Nanobody mutations against the gag domain of an Aromia moschata retrotransposon protein

The chemical problem here is a mixed surface. The target, a retrotransposon gag domain-containing protein from the beetle Aromia moschata, offers a mostly helical site where small greasy residues (leucine, valine, alanine) sit among acidic and basic ones. A binder has to cover the grease without leaving the charges unanswered. The binder is a nanobody, which meets the site with its three CDR loops.

Target sequence: MATSLVISLRGQALEILQSIPEEQQNDYDRIVGSLEIKYGHKYLRQLYQSQIKSRQQRSNESLQEYEADIEQLVHLAYPQAPKDFLEQISIHTFIDELVDTEMQQALRLGRHTQVRVSDALVAALEFKAAKEASRSYKSRRCLNKRA
Starting nanobody: QVQLVESGGGLVQAGGSLRLSCAASGRTFSTIFMGWFRQAQGKEREFVATINWRSGNAYYTNSVKGRFTISRDDATNTVYLQMNSLKPEDTAIYYCAALVRISGDSLMSPRTYDYWGQGTQVTVSS

Here is the predicted structure of the unmutated complex.
């Protein structure tokens, strides 16, 4: 989506956004095309690679939104790489900056089982399910004993 | 693209058992999770159980742990919910759900699931 690219843009690239008509600034292909004209393919790949290194899960960002943005950035950063390589980079990037540090630790322990980034996302959802079930159980037991 | 049909509901006395089935048809090869939700009269649909199709890992809401078991049969694309030690509080319409594309943030949320069955009534008399 164009939103992820726009959020990732920094200083020097922001001037290109000002040259694109406002109603077209969410047009991913138009934004990418203007950047390629201005900077060339090699510089853009380095820019996307830098964006990956600084990408952090935001507190208001769902796991699915975070994962989807990472996949998009990784494909832009390494357009010639084999699919297996892209998956490994996506998994590493996804886990590295998860906002939930307990989840991050759990996923790192299971890292060897993750072949696709969707495996990491599934593992994150399972971690949440296990954690939520445990919390609800403990709260109900405490309330029952005090009643 | 995926059609879910529940069966096995009915009337049962408290302490009894019931097994629900959910047969999936259509483009089922991409199924990631299948699960069960329930809706009692006047309440919102609530999570009961879900199973990771590939791994067989299962997750349950606390009120059914130890009493309900979710399982799957890959050969028939069917998920089961074995319900033992049934209580009047278990009375609800039970819905089968399938997650094919991850678009939500919680396996316990109905919004995370892409496809739903029509539901089957389970009534537990005291």
């Amino acid at each position: 989506m164009a939103t992820s690219l726009v959020i990732s843009l920094r200083g020097q690239a922001l001037e290109i956004l000002q040259s694109i008509p406002e109603e077209q600034q969410n047009d991913y292909d138009r934004i990418v095309g203007s950047l390629e004209i201005k900077y060339g393919h090699k510089y853009l790949r380095q820019l996307y690679q830098s964006q990956i290194k600084s990408r952090q899960q935001r507190s208001n960002e769902s796991l699915q939104e975070y994962e989807a943005d990472i996949e998009q950035l990784v494909h832009l950063a390494y357009p010639q790489a084999p699919k297996d390589f892209l998956e490994q980079i996506s998994i590493h990037t996804f886990i590295d900056e998860l906002v939930d540090t307990e989840m991050q630790q759990a996923l790192r322990l299971g890292r060897h089982t993750q072949v696709r980034v969707s495996d990491a996302l599934v593992a994150a959802l399972e971690f949440k399910a296990a954690k939520e079930a445990s919390r609800s159980y403990k709260s109900r037991r405490c309330l029952n004993k005090r009643a | 693209q995926v059609q879910l049909v529940e069966s096995g509901g009915g009337l049962v006395q408290a302490g009894g058992s019931l097994r629900l089935s959910c047969a999936a048809s259509g483009r089922t090869f991409s199924t990631i999770f299948m699960g069960w939700f329930r809706q009692a009269q006047g309440k919102e649909r609530e999570f009961v159980a879900t199973i990771n199709w590939r791994s067989g890992n299962a997750y349950y809401t606390n009120s059914v742990k130890g009493r309900f078991t979710i399982s799957r049969d890959d050969a028939t694309n069917t998920v089961y919910l074995q319900m033992n030690s049934l209580k009047p509080e278990d009375t609800a319409i039970y819905y089968c759900a399938a997650l094919v594309r991850i678009s939500g943030d919680s396996l316990m949320s109905p919004r995370t699931y892409d496809y739903w069955g029509q539901g089957t009534q389970v009534t537990v008399s005291s």

Structures and outcomes alike are computed: the effects on binding are estimates from modeled structures, and no experiment has tested them.

In the starting model, the nanobody's Phe33 (CDR1) lies against target Val122 and Glu126. From CDR2, Asn52 and Tyr59 hydrogen-bond to target Glu126, and Arg54 forms a salt bridge with target Asp119, though target Arg116 is a like charge nearby. In CDR3, Ile102, Leu107 and Met108 cover target Leu121, Leu125 and Ala129, while Asp105 pairs with target Lys128. Each step below is compared with the parent, the running best design.

1. The first mutation is phenylalanine 33 to leucine, in CDR1. The phenylalanine rests against target Val122 and Glu126. The variant scores below the parent, which stays unchanged. The model gives no trustworthy placement for Leu33. Leucine is greasy too, so lost oiliness is an unlikely culprit, and the contacts don't explain the drop.

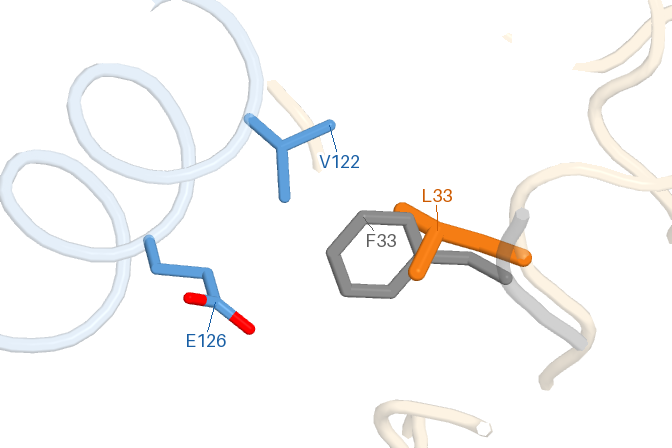
Phenylalanine 33 to leucine, with the old side chain gray, the new one orange and target Val122 and Glu126 blue; the variant is laid onto the earlier design's pose. Here and below, any dashes link polar atoms that lie close in one sampled model; the discussion ignores those that don't recur across predictions.

2. Next comes leucine 107 to valine, in CDR3. The leucine sits on target Leu125 and Glu126. Again the result scores below the parent, and the leucine stays. Val107 has no reliable modeled position. Valine is smaller, so it probably covers less of this greasy patch.

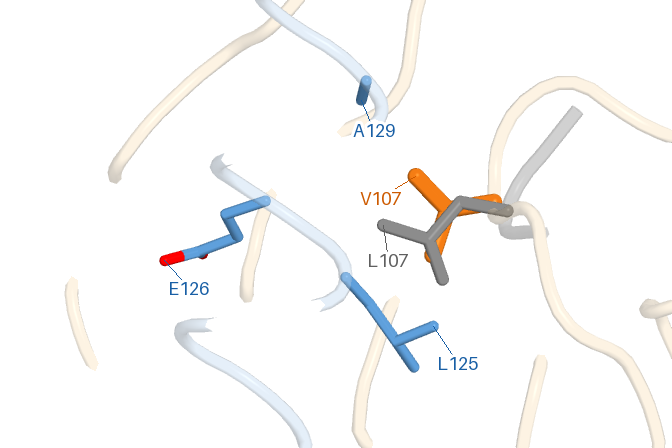
Leucine 107 to valine, beside target Leu125, Glu126 and Ala129.

3. Two mutations arrive together: serine 55 to threonine in CDR2 and glycine 104 to serine in CDR3. Ser55 only grazes target Glu126, and Gly104 does little more at target Gln64 and Leu125. The pair scores above the parent, so both are carried forward. Neither new residue gains much contact itself. The change is next door: the Asp105 side chain now also hydrogen-bonds to the backbone of target Gln64 and touches Leu125, while its own backbone loses a hydrogen bond to Lys128. Serine is less flexible than glycine, which may steady the loop, but the two mutations can't be separated.

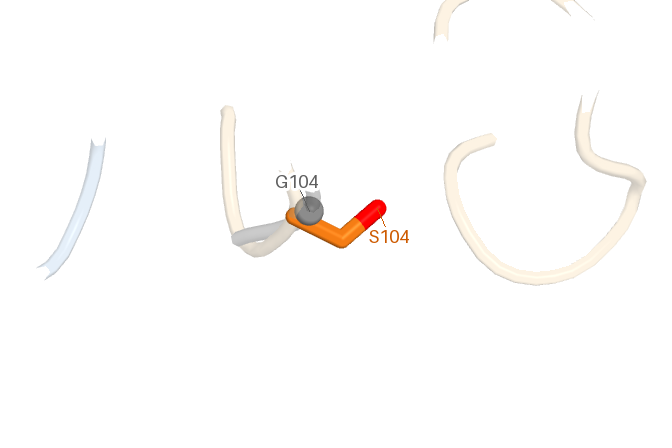
Glycine 104 to serine, with no target residue close enough to be drawn.

4. This step combines tyrosine 59 to lysine and leucine 107 to isoleucine. Tyr59 lies over target Glu126 and Ala129; Leu107 covers Leu125 and Glu126. The double mutant scores far below the parent and is dropped. Neither new side chain is placed with confidence. Lysine could attract Glu126, but it also brings a charge up to greasy Ala129, which may cost more. How much each mutation contributes is unknown.

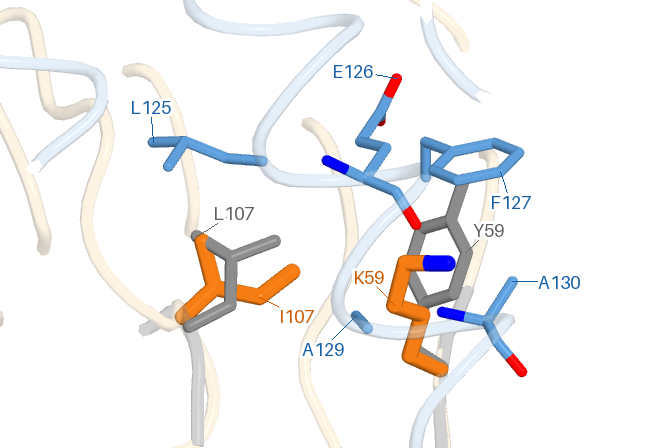
Tyrosine 59 to lysine and leucine 107 to isoleucine, with target Leu125, Glu126, Phe127, Ala129 and Ala130; the variant is laid onto the earlier design's pose.

5. Serine 104 to tyrosine and aspartate 105 to serine are tried together. Ser104 only skims target Leu125. Asp105 does far more: it touches Ser62, Leu63 and Leu125, hydrogen-bonds to the backbone of Leu63 and Gln64, and forms a salt bridge with Lys128. The outcome scores far below the parent, which is kept. No dependable contacts remain for either residue. Serine has no charge to offer Lys128, a likely part of the loss, though the bulky tyrosine may share the blame.

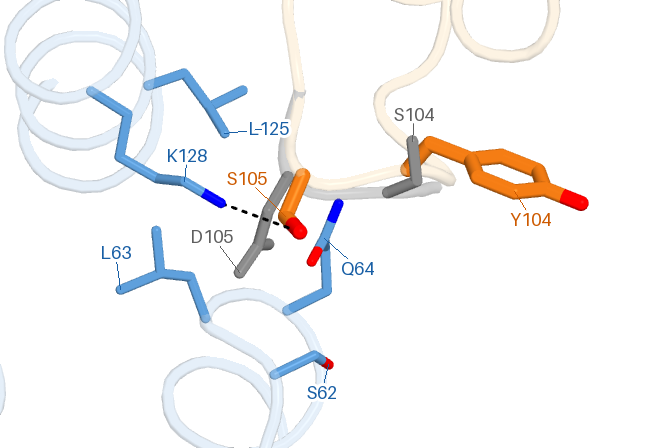
Serine 104 to tyrosine and aspartate 105 to serine, near target Ser62, Leu63, Gln64, Leu125 and Lys128.

6. Leucine 107 to glycine is made alone, at the residue covering target Leu125 and Glu126. It scores far below the parent and goes no further. The model can't settle this residue against the target. Glycine has no side chain, so the greasy contact presumably disappears altogether.

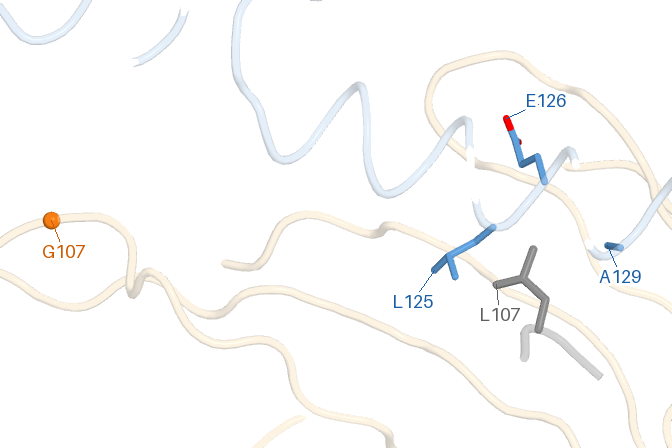
Leucine 107 to glycine, with target Leu125, Glu126 and Ala129; the variant is laid onto the earlier design's pose.

7. Three mutations come at once: asparagine 52 to leucine, asparagine 57 to arginine and isoleucine 102 to valine. Asn52 hydrogen-bonds to target Glu126, Asn57 has only a slight contact with that same glutamate, and Ile102 nestles among Gln64, Leu121 and Leu125. Far below the parent is where this one scores, and none of the three is kept. All three new residues lack a believable pose. Leucine's side chain can't hydrogen-bond to Glu126, which may matter, but the trio can't be untangled.

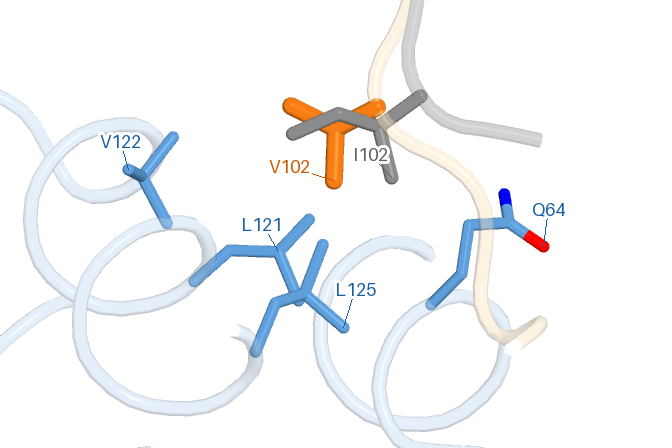
Isoleucine 102 to valine, with target Gln64, Leu121, Val122 and Leu125; the variant is laid onto the earlier design's pose.

8. Another trio follows: asparagine 52 to histidine, tyrosine 59 to isoleucine and aspartate 105 to glutamine. The old residues are the Glu126 hydrogen-bonder, the side chain over Glu126 and Ala129, and the partner of Lys128. The combination scores far below the parent, which stands. No new contact can be relied on. Glutamine is polar but neutral, so the salt bridge with Lys128 can't form; that is a plausible cause, not an isolated one.

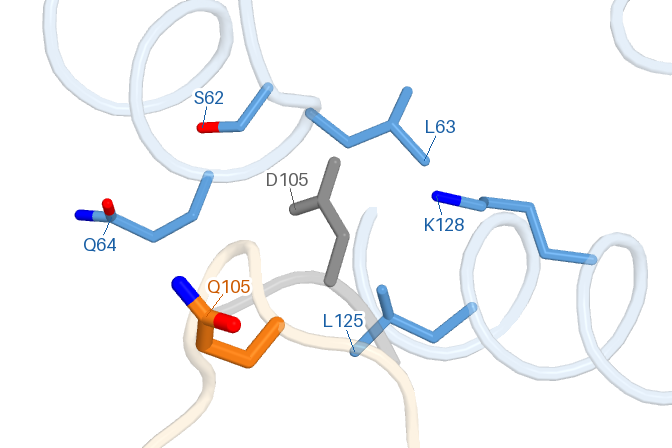
Aspartate 105 to glutamine, with target Ser62, Leu63, Gln64, Leu125 and Lys128; the variant is laid onto the earlier design's pose.

9. Here isoleucine 102 to valine is paired with aspartate 105 to asparagine. Ile102 touches target Gln64, Leu121 and Leu125, and Asp105 holds Lys128 and the backbone of Leu63 and Gln64. The pair scores far below the parent and is discarded. Both residues lose any confident placement. Asparagine nearly matches aspartate in size but lacks its charge, which fits a need for that charge, although the valine may also contribute.

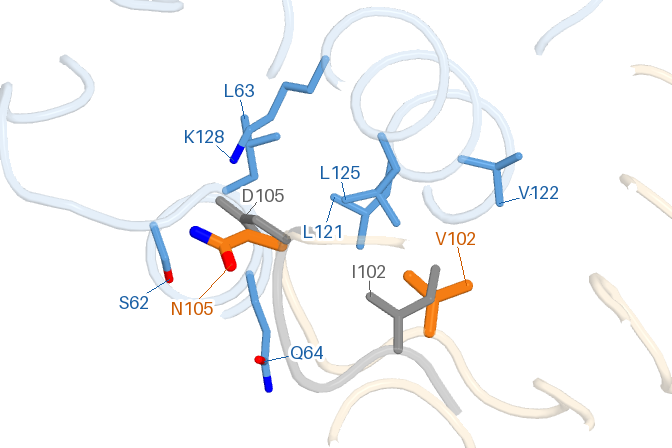
Isoleucine 102 to valine and aspartate 105 to asparagine, near target Ser62, Leu63, Gln64, Leu121, Val122, Leu125 and Lys128.

10. Methionine 108 to phenylalanine is a single mutation in CDR3, where the methionine rests on target Ala129. It scores below the parent, so methionine remains. Phe108 still reaches Ala129, so the listed contacts don't explain the drop. The ring's bulk and stiffness may suit the spot less well.

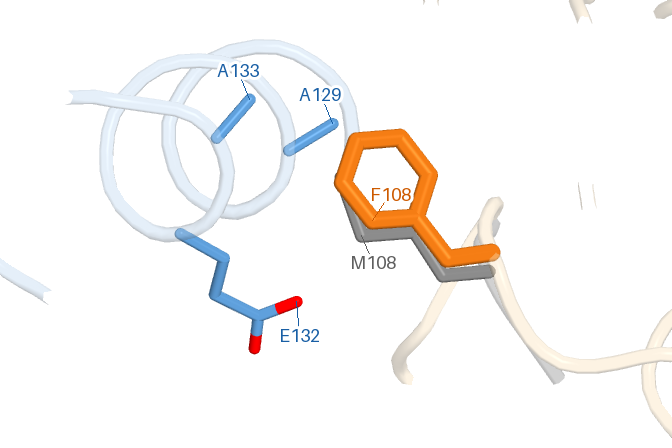
Methionine 108 to phenylalanine, with target Ala129, Glu132 and Ala133.

11. Asparagine 52 to leucine, isoleucine 102 to valine and methionine 108 to asparagine are combined. They replace the hydrogen bond to target Glu126, the contact with Gln64, Leu121 and Leu125, and the contact with Ala129. This too scores far below the parent, and nothing is carried over. The model commits to no position for any of them. Swapping greasy methionine for polar asparagine beside Ala129 looks unfavorable, but the share of each mutation is unknown.

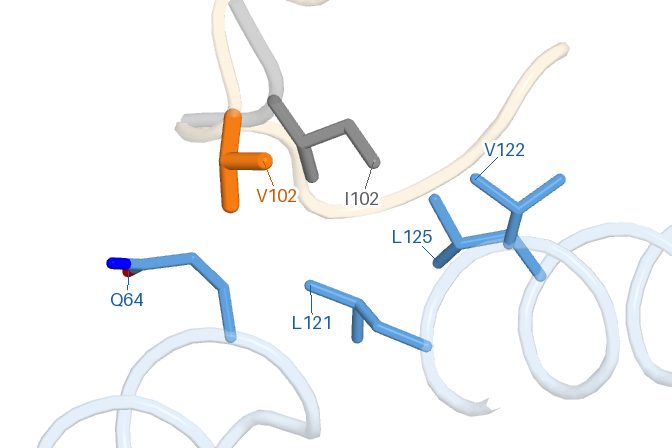
Isoleucine 102 to valine, with target Gln64, Leu121, Val122 and Leu125; the variant is laid onto the earlier design's pose.

12. Tyrosine 59 to isoleucine now appears alone. The tyrosine lies over target Glu126 and Ala129. The mutant scores above the parent and replaces it. Ile59 touches the same two residues, so the contact list doesn't account for the gain; a smaller, wholly greasy side chain may simply suit this spot better.

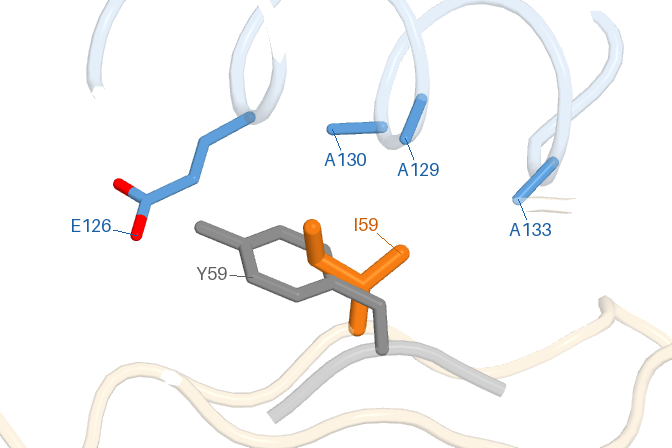
Tyrosine 59 to isoleucine, with target Glu126, Ala129, Ala130 and Ala133.

13. Methionine 108 to phenylalanine returns on the new parent, where the methionine reaches target Ala129, Glu132 and Ala133. It scores below the parent, and methionine stays. Phe108 keeps Ala129 and Glu132 but loses Ala133, while Ile32 of the nanobody picks up Val122. A stiff ring may follow this surface less closely than flexible methionine.

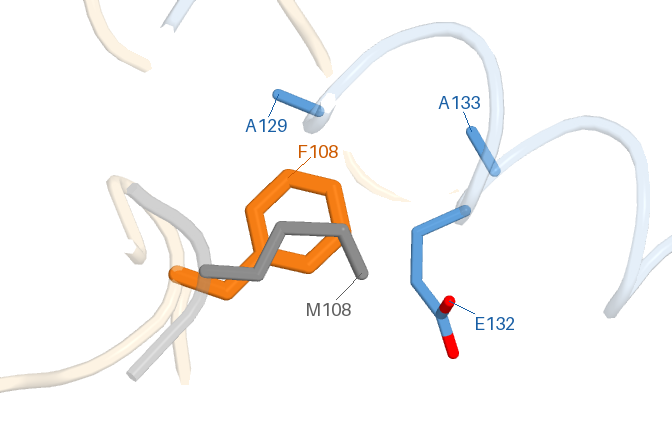
Methionine 108 to phenylalanine in the later parent, with target Ala129, Glu132 and Ala133.

14. Three mutations are made together: isoleucine 32 to tyrosine, phenylalanine 33 to isoleucine and serine 106 to aspartate. Ile32 has only a marginal contact with target Val122, Phe33 covers Val122 and Glu126, and Ser106 is just within reach of Glu132. The trio scores above the parent, and all three are kept. Tyr32 now lies against Ser118 and Val122, Ile33 keeps Val122 but leaves Glu126, and Asp106 has no lasting target contact. Elsewhere, Asn52 gains closer contact with Glu126, and the Arg54 side chain hydrogen-bonds to the backbone of Thr113. The larger tyrosine plausibly helps by covering more surface, but no mutation is isolated.

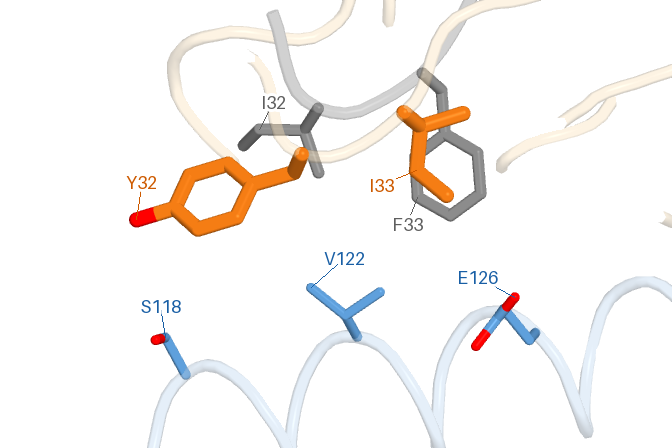
Isoleucine 32 to tyrosine and phenylalanine 33 to isoleucine, with target Ser118, Val122 and Glu126.

15. Isoleucine 102 to proline and leucine 107 to alanine are tried as a pair. Ile102 rests on target Leu121; Leu107 covers Leu125, Glu126 and Ala129. The result scores far below the parent, which is retained. Neither replacement gets a convincing pose. Alanine is much smaller than leucine and proline stiffens the loop, so either could be responsible.

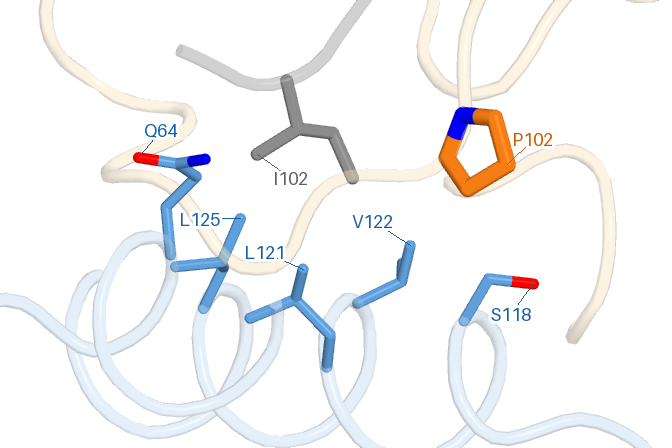
Isoleucine 102 to proline, with target Gln64, Ser118, Leu121, Val122 and Leu125; the variant is laid onto the earlier design's pose.

The best design overall is therefore the one from step 14, which scores far above the start. It carries Tyr32, Ile33, Thr55, Ile59, Ser104 and Asp106.

Final nanobody: QVQLVESGGGLVQAGGSLRLSCAASGRTFSTYIMGWFRQAQGKEREFVATINWRTGNAIYTNSVKGRFTISRDDATNTVYLQMNSLKPEDTAIYYCAALVRISSDDLMSPRTYDYWGQGTQVTVSS

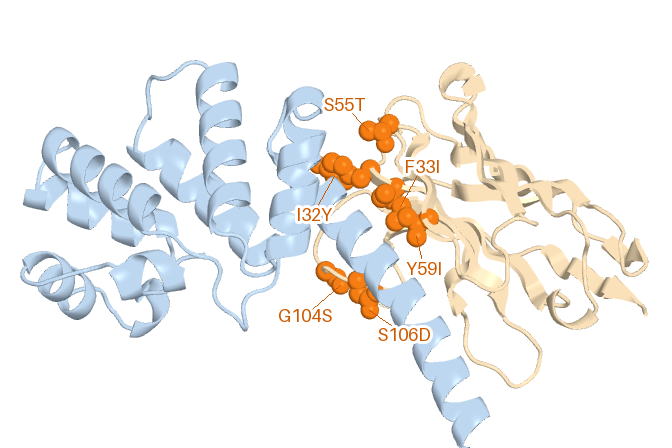
The whole final complex, with the target pale blue, the nanobody pale orange and the side chains that differ from the start shown as orange spheres.

What does this target want from a binder? The predictions favor a greasy center with well-placed polar and charged partners around it. Position 107 is the clearest case: leucine over target Leu125, Glu126 and Ala129 outscores valine and glycine in single swaps, and isoleucine and alanine also fail, though in company. Position 108 favors methionine over phenylalanine on two parents. Position 59 favors isoleucine over tyrosine when changed alone; lysine fails there, but only alongside another mutation.

Position 105 appears to need aspartate, facing target Lys128 and the backbone of Leu63 and Gln64. Serine, glutamine and asparagine all score far below it, always with other mutations present. Keeping isoleucine at 102, against target Leu121, and asparagine at 52, bonded to Glu126, is sensible on the same qualified evidence. Arg54, paired with target Asp119, is never varied, so its value is inferred from its contacts alone.

In CDR1, tyrosine 32 with isoleucine 33 is favored as part of a set, whereas leucine 33 alone scored below phenylalanine in the original setting. The things to avoid are shortening the side chain at 107, putting a ring at 108 and, most probably, removing the negative charge at 105.